# Designing a minibinder for a RAMA domain-containing protein

Our target is a RAMA domain-containing protein from Sphingobacteriaceae.

Target sequence: MKYIEEPDITLEMLINVGLIDVGTILYASSDNAVTAILNVDGSITLTLNGLTKKYPYPSGAARAIRGVSISGWVFWRVKENNQFIELLKIKKRYLDL

Starting binder: SLESQVDSLFKRVAGPSGKLEPQDIVDIIIDKYHGYATQEDIDLFNELVEKNYEKIKKNMNYDFFREMVLAFFRIIERRQ

In silico complex, binder last:
Amino acid sequence: MKYIEEPDITLEMLINVGLIDVGTILYASSDNAVTAILNVDGSITLTLNGLTKKYPYPSGAARAIRGVSISGWVFWRVKENNQFIELLKIKKRYLDL
Amino acid sequence: SLESQVDSLFKRVAGPSGKLEPQDIVDIIIDKYHGYATQEDIDLFNELVEKNYEKIKKNMNYDFFREMVLAFFRIIERRQ
Repeated sequence: MKYIEEPDITLEMLINVGLIDVGTILYASSDNAVTAILNVDGSITLTLNGLTKKYPYPSGAARAIRGVSISGWVFWRVKENNQFIELLKIKKRYLDL
Repeated sequence: SLESQVDSLFKRVAGPSGKLEPQDIVDIIIDKYHGYATQEDIDLFNELVEKNYEKIKKNMNYDFFREMVLAFFRIIERRQ
């Protein structure tokens, strides 16, 4: 396999171009009652069992809930027009700019 | 280039606590390359990291991190 070329796209970049807003509620795909908050720097604030932590990227926050490594871009969803869409869909909008 | 991608990821991997756990490395690699991997690939990579947990924790530097990225690519590649 040739090495994979992938641009380094962060949630902060999506915020800066207006594709997602600071303070947006992120919903866990495993349970919509589990939520996190998107911070201005692209980090994610999550409270579990009364303990609040900041996660620098979505996959770390997803692992905190699932207990196993999983893609946070697929795991975390936002509510848009009464539908839940993955962060990955918003990343794809950025790639299309 | 691969070098610029790996360098960018390595600079981002430091945790807020100032301690780097091997699972933080898995998380950032998956965060970037998830579109090329199945969950099975991710699970295999996590098992590799867990089996080598202490070695990874003790030896983490740029060269070792690059080897871990390449190990993930090899897991994906085994499926052709």

Every structure and binding effect we discuss is computed rather than measured.

## 1. Q5Y

The sequence containing Q5Y is predicted to bind about as tightly as the start. On helix 1, the binder's Gln5 hydrogen-bonds to the target's Glu5 and the backbone of Ile4 and Glu6. Tyrosine reaches target Asp8 and Thr10 instead, while binder Ser8 and Arg12 let go of Asp8. It looks like an even trade. Only improvements carry forward, so the start remains our running best.

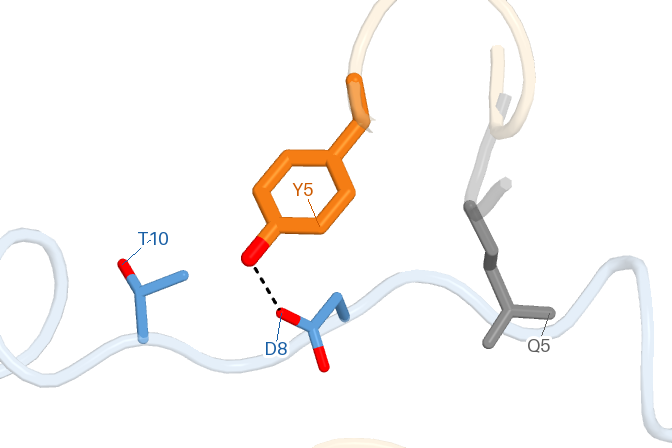
Q5Y, with the old side chain gray, the new one orange, and target Asp8 and Thr10 blue. In every panel, a dashed line is a polar contact in that particular model; a bond that most other predictions lack is treated as absent in the text.

## 2. L2D, Q23V, Y33R

L2D, Q23V and Y33R are expected to leave the binder holding on far less tightly. Binder Leu2, Gln23 and Tyr33 normally rest against target Tyr3, Arg63 and Ile4, respectively. Putting charges at two hydrophobic contacts may be costly, but this design has no reliable placement for us to inspect.

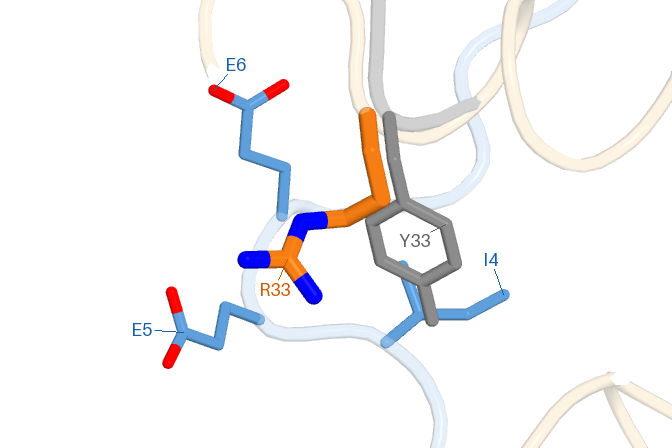
Y33R beside target Ile4, Glu5 and Glu6.

## 3. I30F, K51L, E77K

In the I30F, K51L, E77K variant, predicted recognition is far poorer. Beforehand, binder Ile30 grazes the target's Ser69–Ser71 loop, binder Glu77 meets target Met1, and binder Lys51 has no lasting partner. Phenylalanine might crowd that loop, although the new arrangement is uncertain.

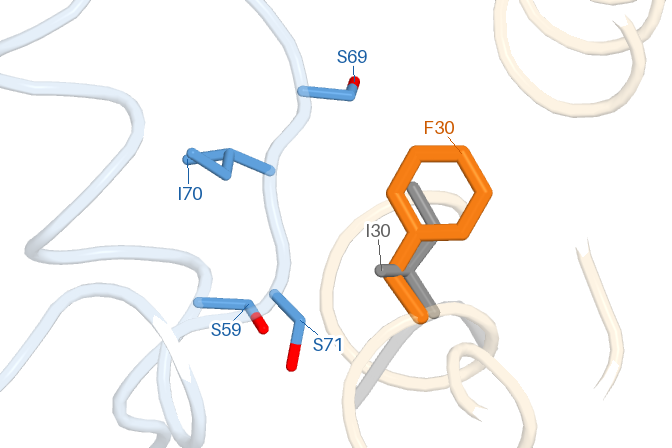
I30F beside target Ser59, Ser69, Ile70 and Ser71.

## 4. A14K

Now A14K versus the running best: predicted binding is stronger. The binder's Ala14 sits in a loop, making no consistent contact. Lysine lies against target Pro56, and its backbone hydrogen-bonds to target Tyr57. Its long hydrocarbon stem plausibly suits the proline ring, so the benefit need not come from charge. We keep A14K.

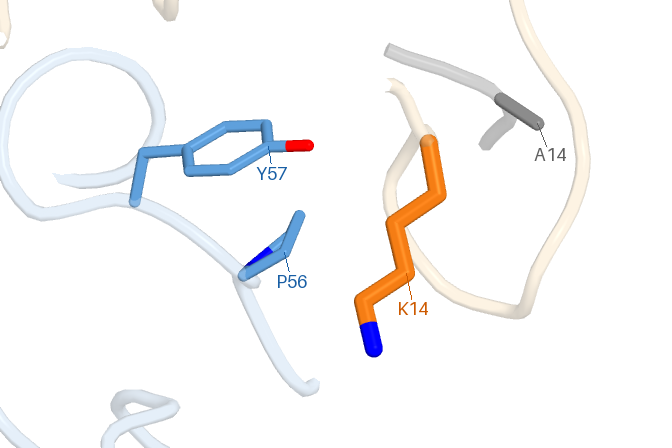
A14K beside target Pro56 and Tyr57.

## 5. R12K, V13T, I30E

The sequence containing R12K, V13T and I30E is predicted to bind far more loosely. Binder Lys12 preserves the salt bridge to target Asp8, and binder Glu30 even adds hydrogen bonds to the target's Ile70 and Ser71 backbone. But binder Thr13 makes no lasting contact, and Lys14 loses its new ones. That loss, or the cost of partly burying a carboxylate, may outweigh the added bonds.

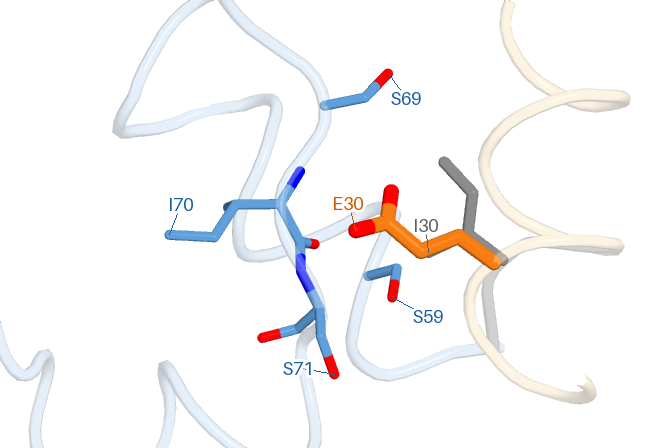
I30E beside target Ser59, Ser69, Ile70 and Ser71.

## 6. H34E

H34E is expected to leave the binder attached far less tightly. On helix 2, the binder's His34 nestles against target Ser71, Trp73 and Leu88; with glutamate, no dependable complex emerges. Here we can blame a single mutation, and infer that this largely hydrophobic patch prefers a ring to a negative charge.

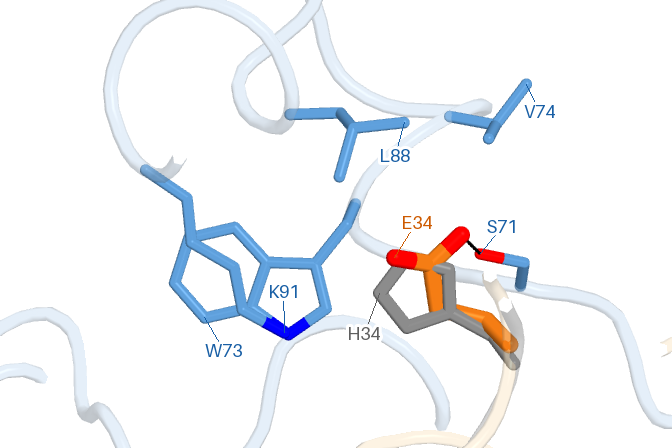
H34E beside target Ser71, Trp73, Leu88 and Lys91.

## 7. Q23V, V26A, D27L

In the Q23V, V26A, D27L variant, modelled recognition is far poorer. Originally, binder Gln23 leans on target Arg63, binder Asp27 forms a salt bridge with it, and binder Val26 brushes target Ser69. Leucine cannot replace that bridge, a reasonable suspect, though we have no trustworthy structure to check.

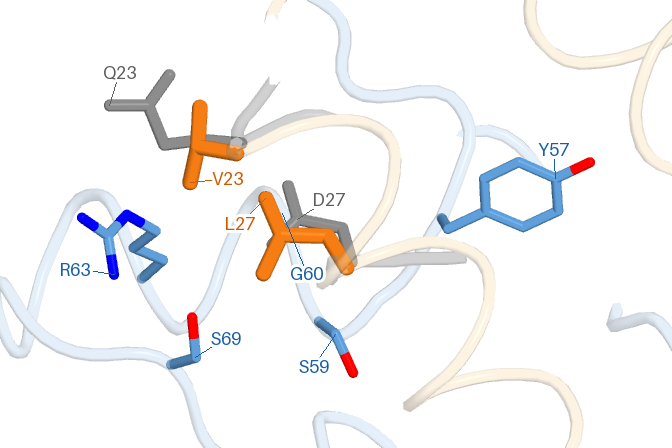
D27L and Q23V beside target Ser59, Gly60, Arg63 and Ser69.

## 8. K19E, G35S, E77K

K19E, G35S and E77K versus the running best: stronger predicted binding. Binder Glu77 only skims target Met1, and none of the replacements makes a persistent contact, so the contacts don't explain this gain. All three carry forward. Notice that E77K also appears in design 3: a group's result says little about each member.

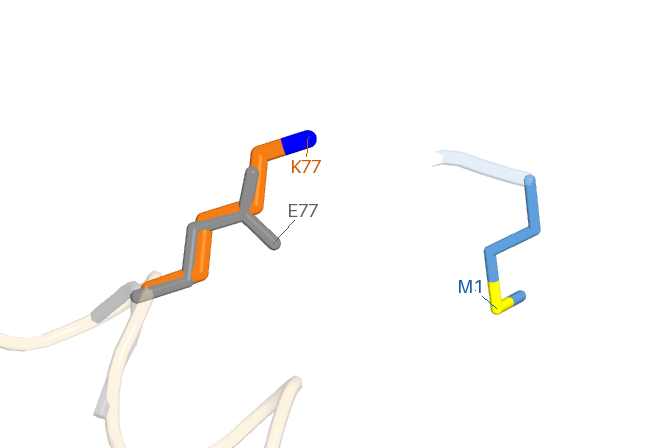
E77K beside target Met1.

## 9. G15I, P16I, N46S

The sequence containing G15I, P16I and N46S is computed to bind more loosely. The binder's Pro16 rests on target Lys53 and Tyr55, whereas its replacement moves to Pro56 and Tyr57. Binder Ile15 finds no partner, Lys14 loses its contacts, and Ser46 lacks asparagine's hydrogen bond to target Ser69. Perhaps glycine and proline give the binder's loop a shape that isoleucines cannot.

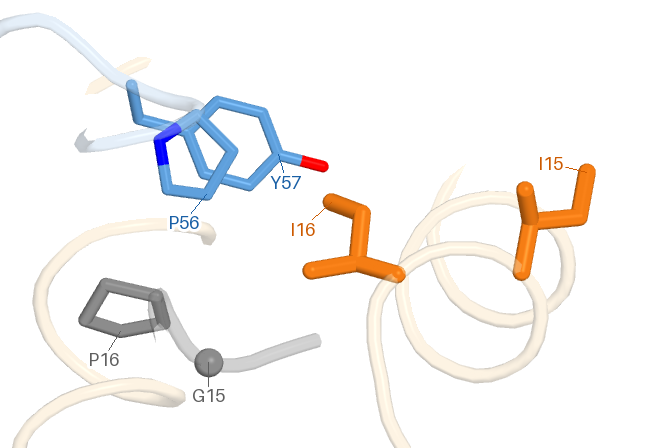
P16I and G15I beside target Pro56 and Tyr57.

## 10. L2I, R12Q, N46G

L2I, R12Q and N46G are predicted to leave the binder gripping far less tightly. Each removes something: binder position 2 leaves target Tyr3, position 12 loses its salt bridge to target Asp8, and position 46 loses its hydrogen bond to target Ser69. These scattered losses may add up.

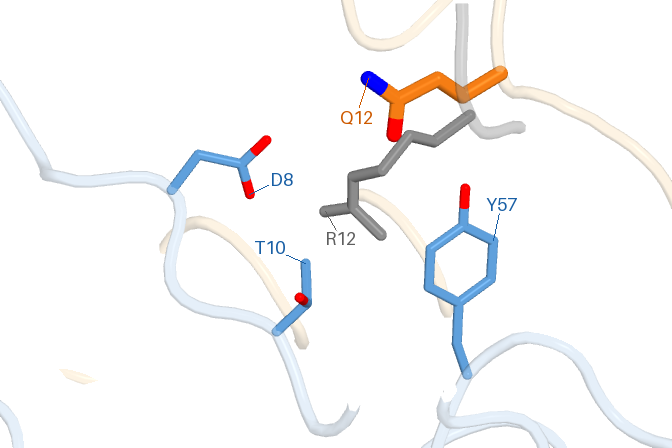
R12Q beside target Asp8, Thr10 and Tyr57.

## 11. I42F, N46D, F73L

In the I42F, N46D, F73L variant, predicted recognition is better. On binder helix 3, Phe42 covers target Ser69, Ile70 and Ser71, where isoleucine reaches only Ser69. Binder Asp46 keeps the hydrogen bond to Ser69 and adds one to its backbone. On helix 4, binder Leu73 retains target Tyr3 and trades Ile4 for Met1. A broad ring and a good hydrogen-bond acceptor may suit the target's loop, though no mutation is tested alone. We keep all three.

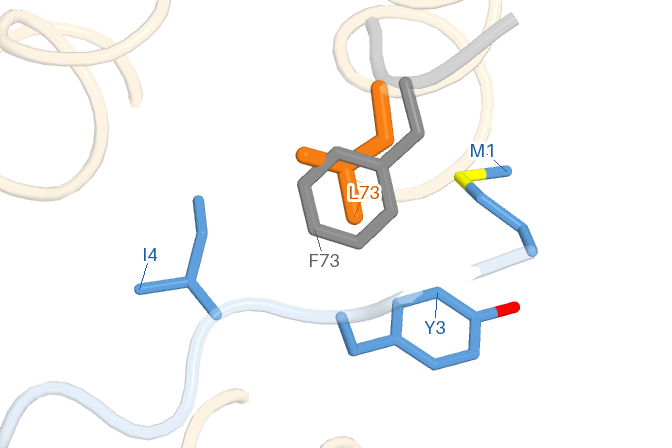
F73L beside target Met1, Tyr3 and Ile4.

## 12. L9F, V13I, D31A

L9F, V13I and D31A versus the running best: far weaker predicted binding. Binder Leu9 and Val13 hardly meet the target, but Asp31 lies against target Tyr57 and Pro58 and hydrogen-bonds to Trp73. Alanine's side chain cannot accept a hydrogen bond, which may be why this design finds no convincing placement.

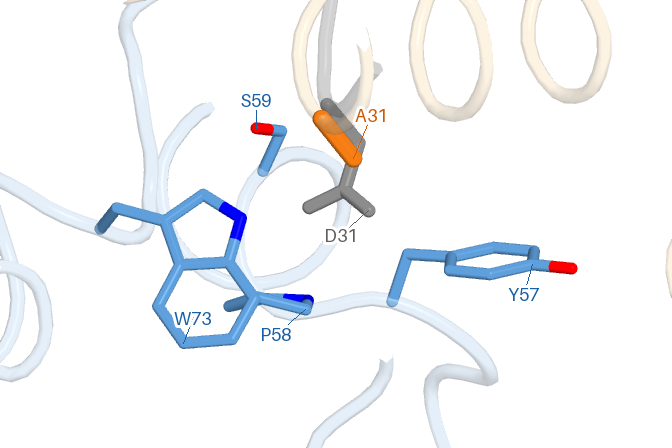
D31A beside target Tyr57, Pro58, Ser59 and Trp73.

## 13. D27A, I28F, F42T

The sequence containing D27A, I28F and F42T is modelled to bind far more loosely. Binder Ala27 loses the bridge to target Arg63, and binder Thr42 touches only Ser69 of the target's loop. Binder Phe28 reaches target Asp8 as well as Tyr57, but the whole binder shifts, and its Arg12 loses the Asp8 bridge. New contacts apparently cannot replace those anchors.

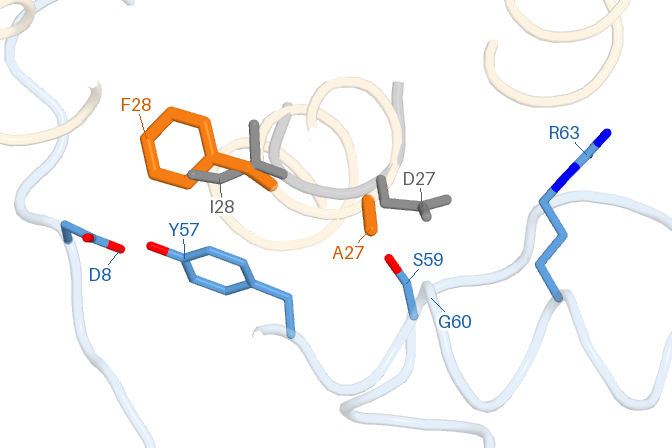
D27A and I28F beside target Asp8, Tyr57, Ser59 and Arg63.

## 14. Y33L

Y33L is expected to leave the binder holding less tightly. Both side chains touch target Ile4, so that contact alone offers no explanation. Elsewhere, binder Asp31 gains hydrogen bonds to target Ser59, while binder Ser8 loses its bond to target Asp8. The larger ring may help seat the helices.

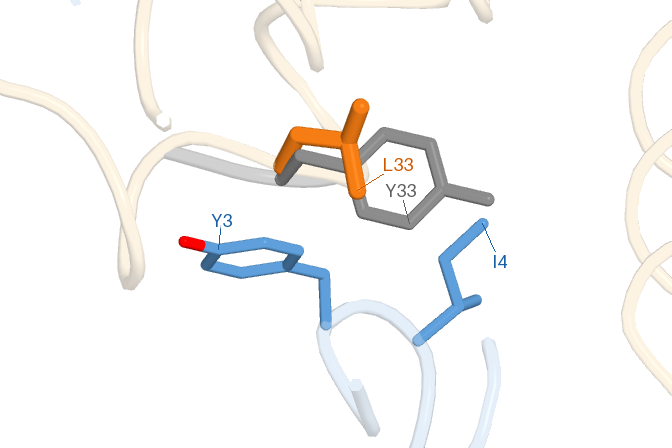
Y33L beside target Tyr3 and Ile4.

## 15. L9P, D27L, L70I

In the L9P, D27L, L70I variant, computed recognition is far poorer. Binder Leu9 and Leu70 make only glancing contacts beforehand, and the new complex is too uncertain to read. Proline could disrupt helix 1, and once again we lose the acid that pairs with target Arg63.

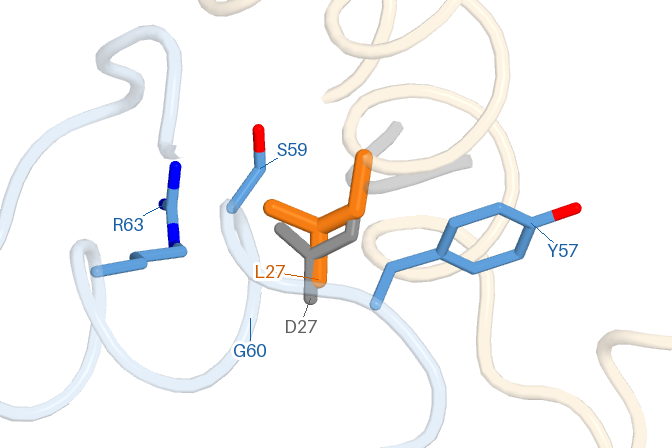
D27L beside target Tyr57, Ser59, Gly60 and Arg63.

## 16. L73P

L73P versus the running best: far weaker binding is predicted. Proline still touches target Tyr3 but gives up Met1, and binder Gln5, Ser8 and Arg12 lose hydrogen bonds. Why would the effect spread? Lacking a backbone amide hydrogen, proline may distort helix 4 and unsettle helix 1.

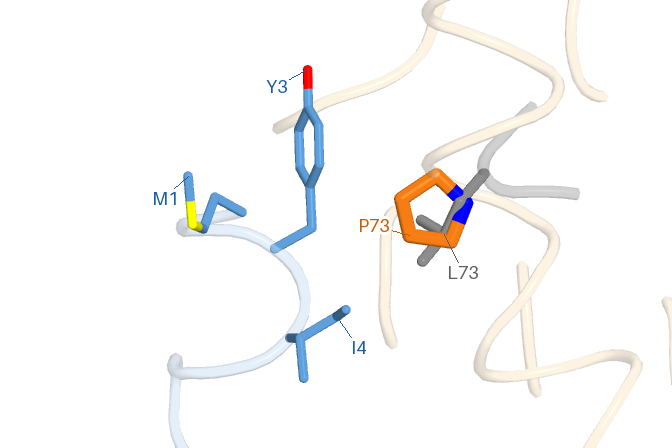
L73P beside target Met1, Tyr3 and Ile4.

## 17. K14A, D31M, Y36M

The sequence containing K14A, D31M and Y36M is predicted to bind far more loosely. It reverses the helpful A14K and removes the binder side chains that hydrogen-bond to target Trp73 and Glu6. Methionine is presumably a poor substitute for either, though no reliable structure shows us.

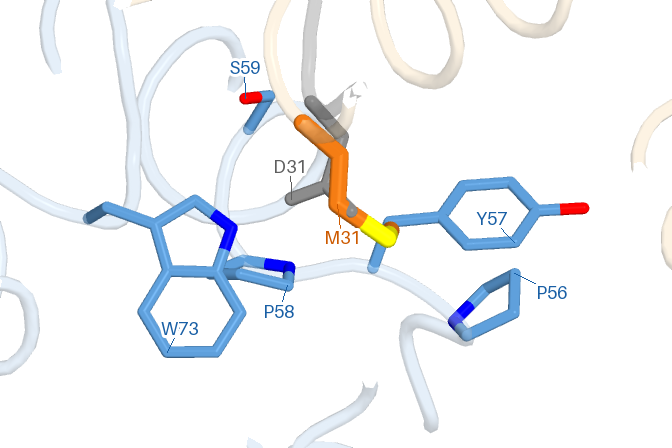
D31M beside target Tyr57, Pro58, Ser59 and Trp73.

## 18. P16L

P16L is expected to leave the binder attached less tightly. Leucine abandons target Lys53 and Tyr55 for Pro56, which binder Lys14 no longer rests against. We see much the same in design 9, suggesting that proline's rigid ring keeps this loop in position.

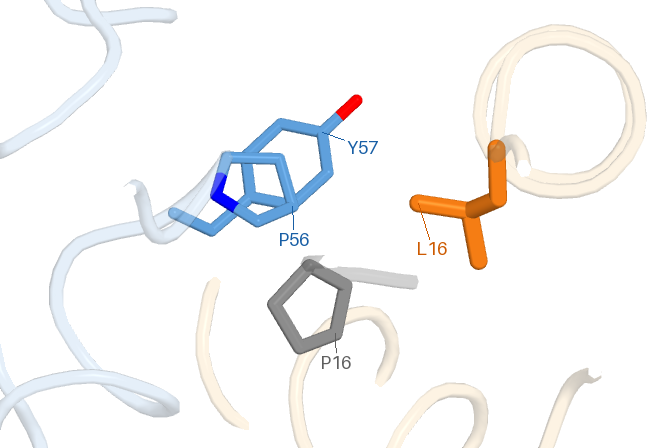
P16L beside target Pro56 and Tyr57.

## 19. L9R, D31R, Y33V

In the L9R, D31R, Y33V variant, predicted recognition is far poorer. The binder gains a charge at position 9, reverses the charge facing target Trp73, and loses a ring against target Ile4. Any of these could hurt, and without a credible placement we cannot separate them.

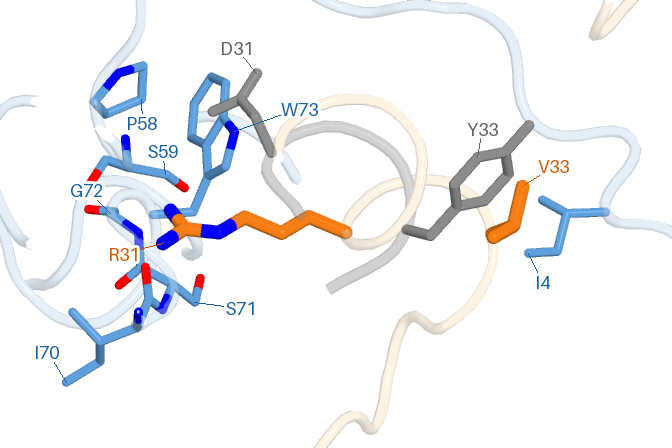
D31R and Y33V beside target Ile4, Pro58, Ser59 and Trp73.

## What this target wants

Our overall best is design 11, carrying A14K, K19E, G35S, I42F, N46D, F73L and E77K. It is predicted to bind far better than the start, with a confidently modelled interface.

Final binder: SLESQVDSLFKRVKGPSGELEPQDIVDIIIDKYHSYATQEDFDLFDELVEKNYEKIKKNMNYDFFREMVLAFLRIIKRRQ

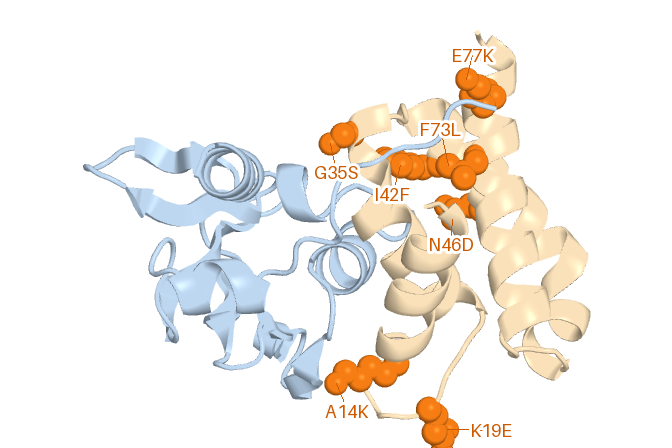
The final complex, with the target pale blue, the binder pale orange and the mutated side chains as orange spheres.

So what do the predictions favor? On binder helix 2, they favor an acid at 27 for target Arg63, a small hydrogen-bond acceptor at 31 for target Trp73, histidine at 34 beside that tryptophan, and tyrosine at 33 against target Ile4. Every design replacing binder Asp27 or Asp31 fares far worse, although always alongside other mutations.

In the binder's loop, single mutations support a long lysine at 14 and a rigid proline at 16. Grouped mutations suggest arginine at 12 for target Asp8, and an aromatic ring at 42 with aspartate at 46 for the target's Ser69–Ser71 loop.

Finally, the predictions favor avoiding proline at helical position 73, glutamate at 34, leucine at 16 or 33, and combinations that gain new contacts at the expense of the salt bridges to target Asp8 and Arg63.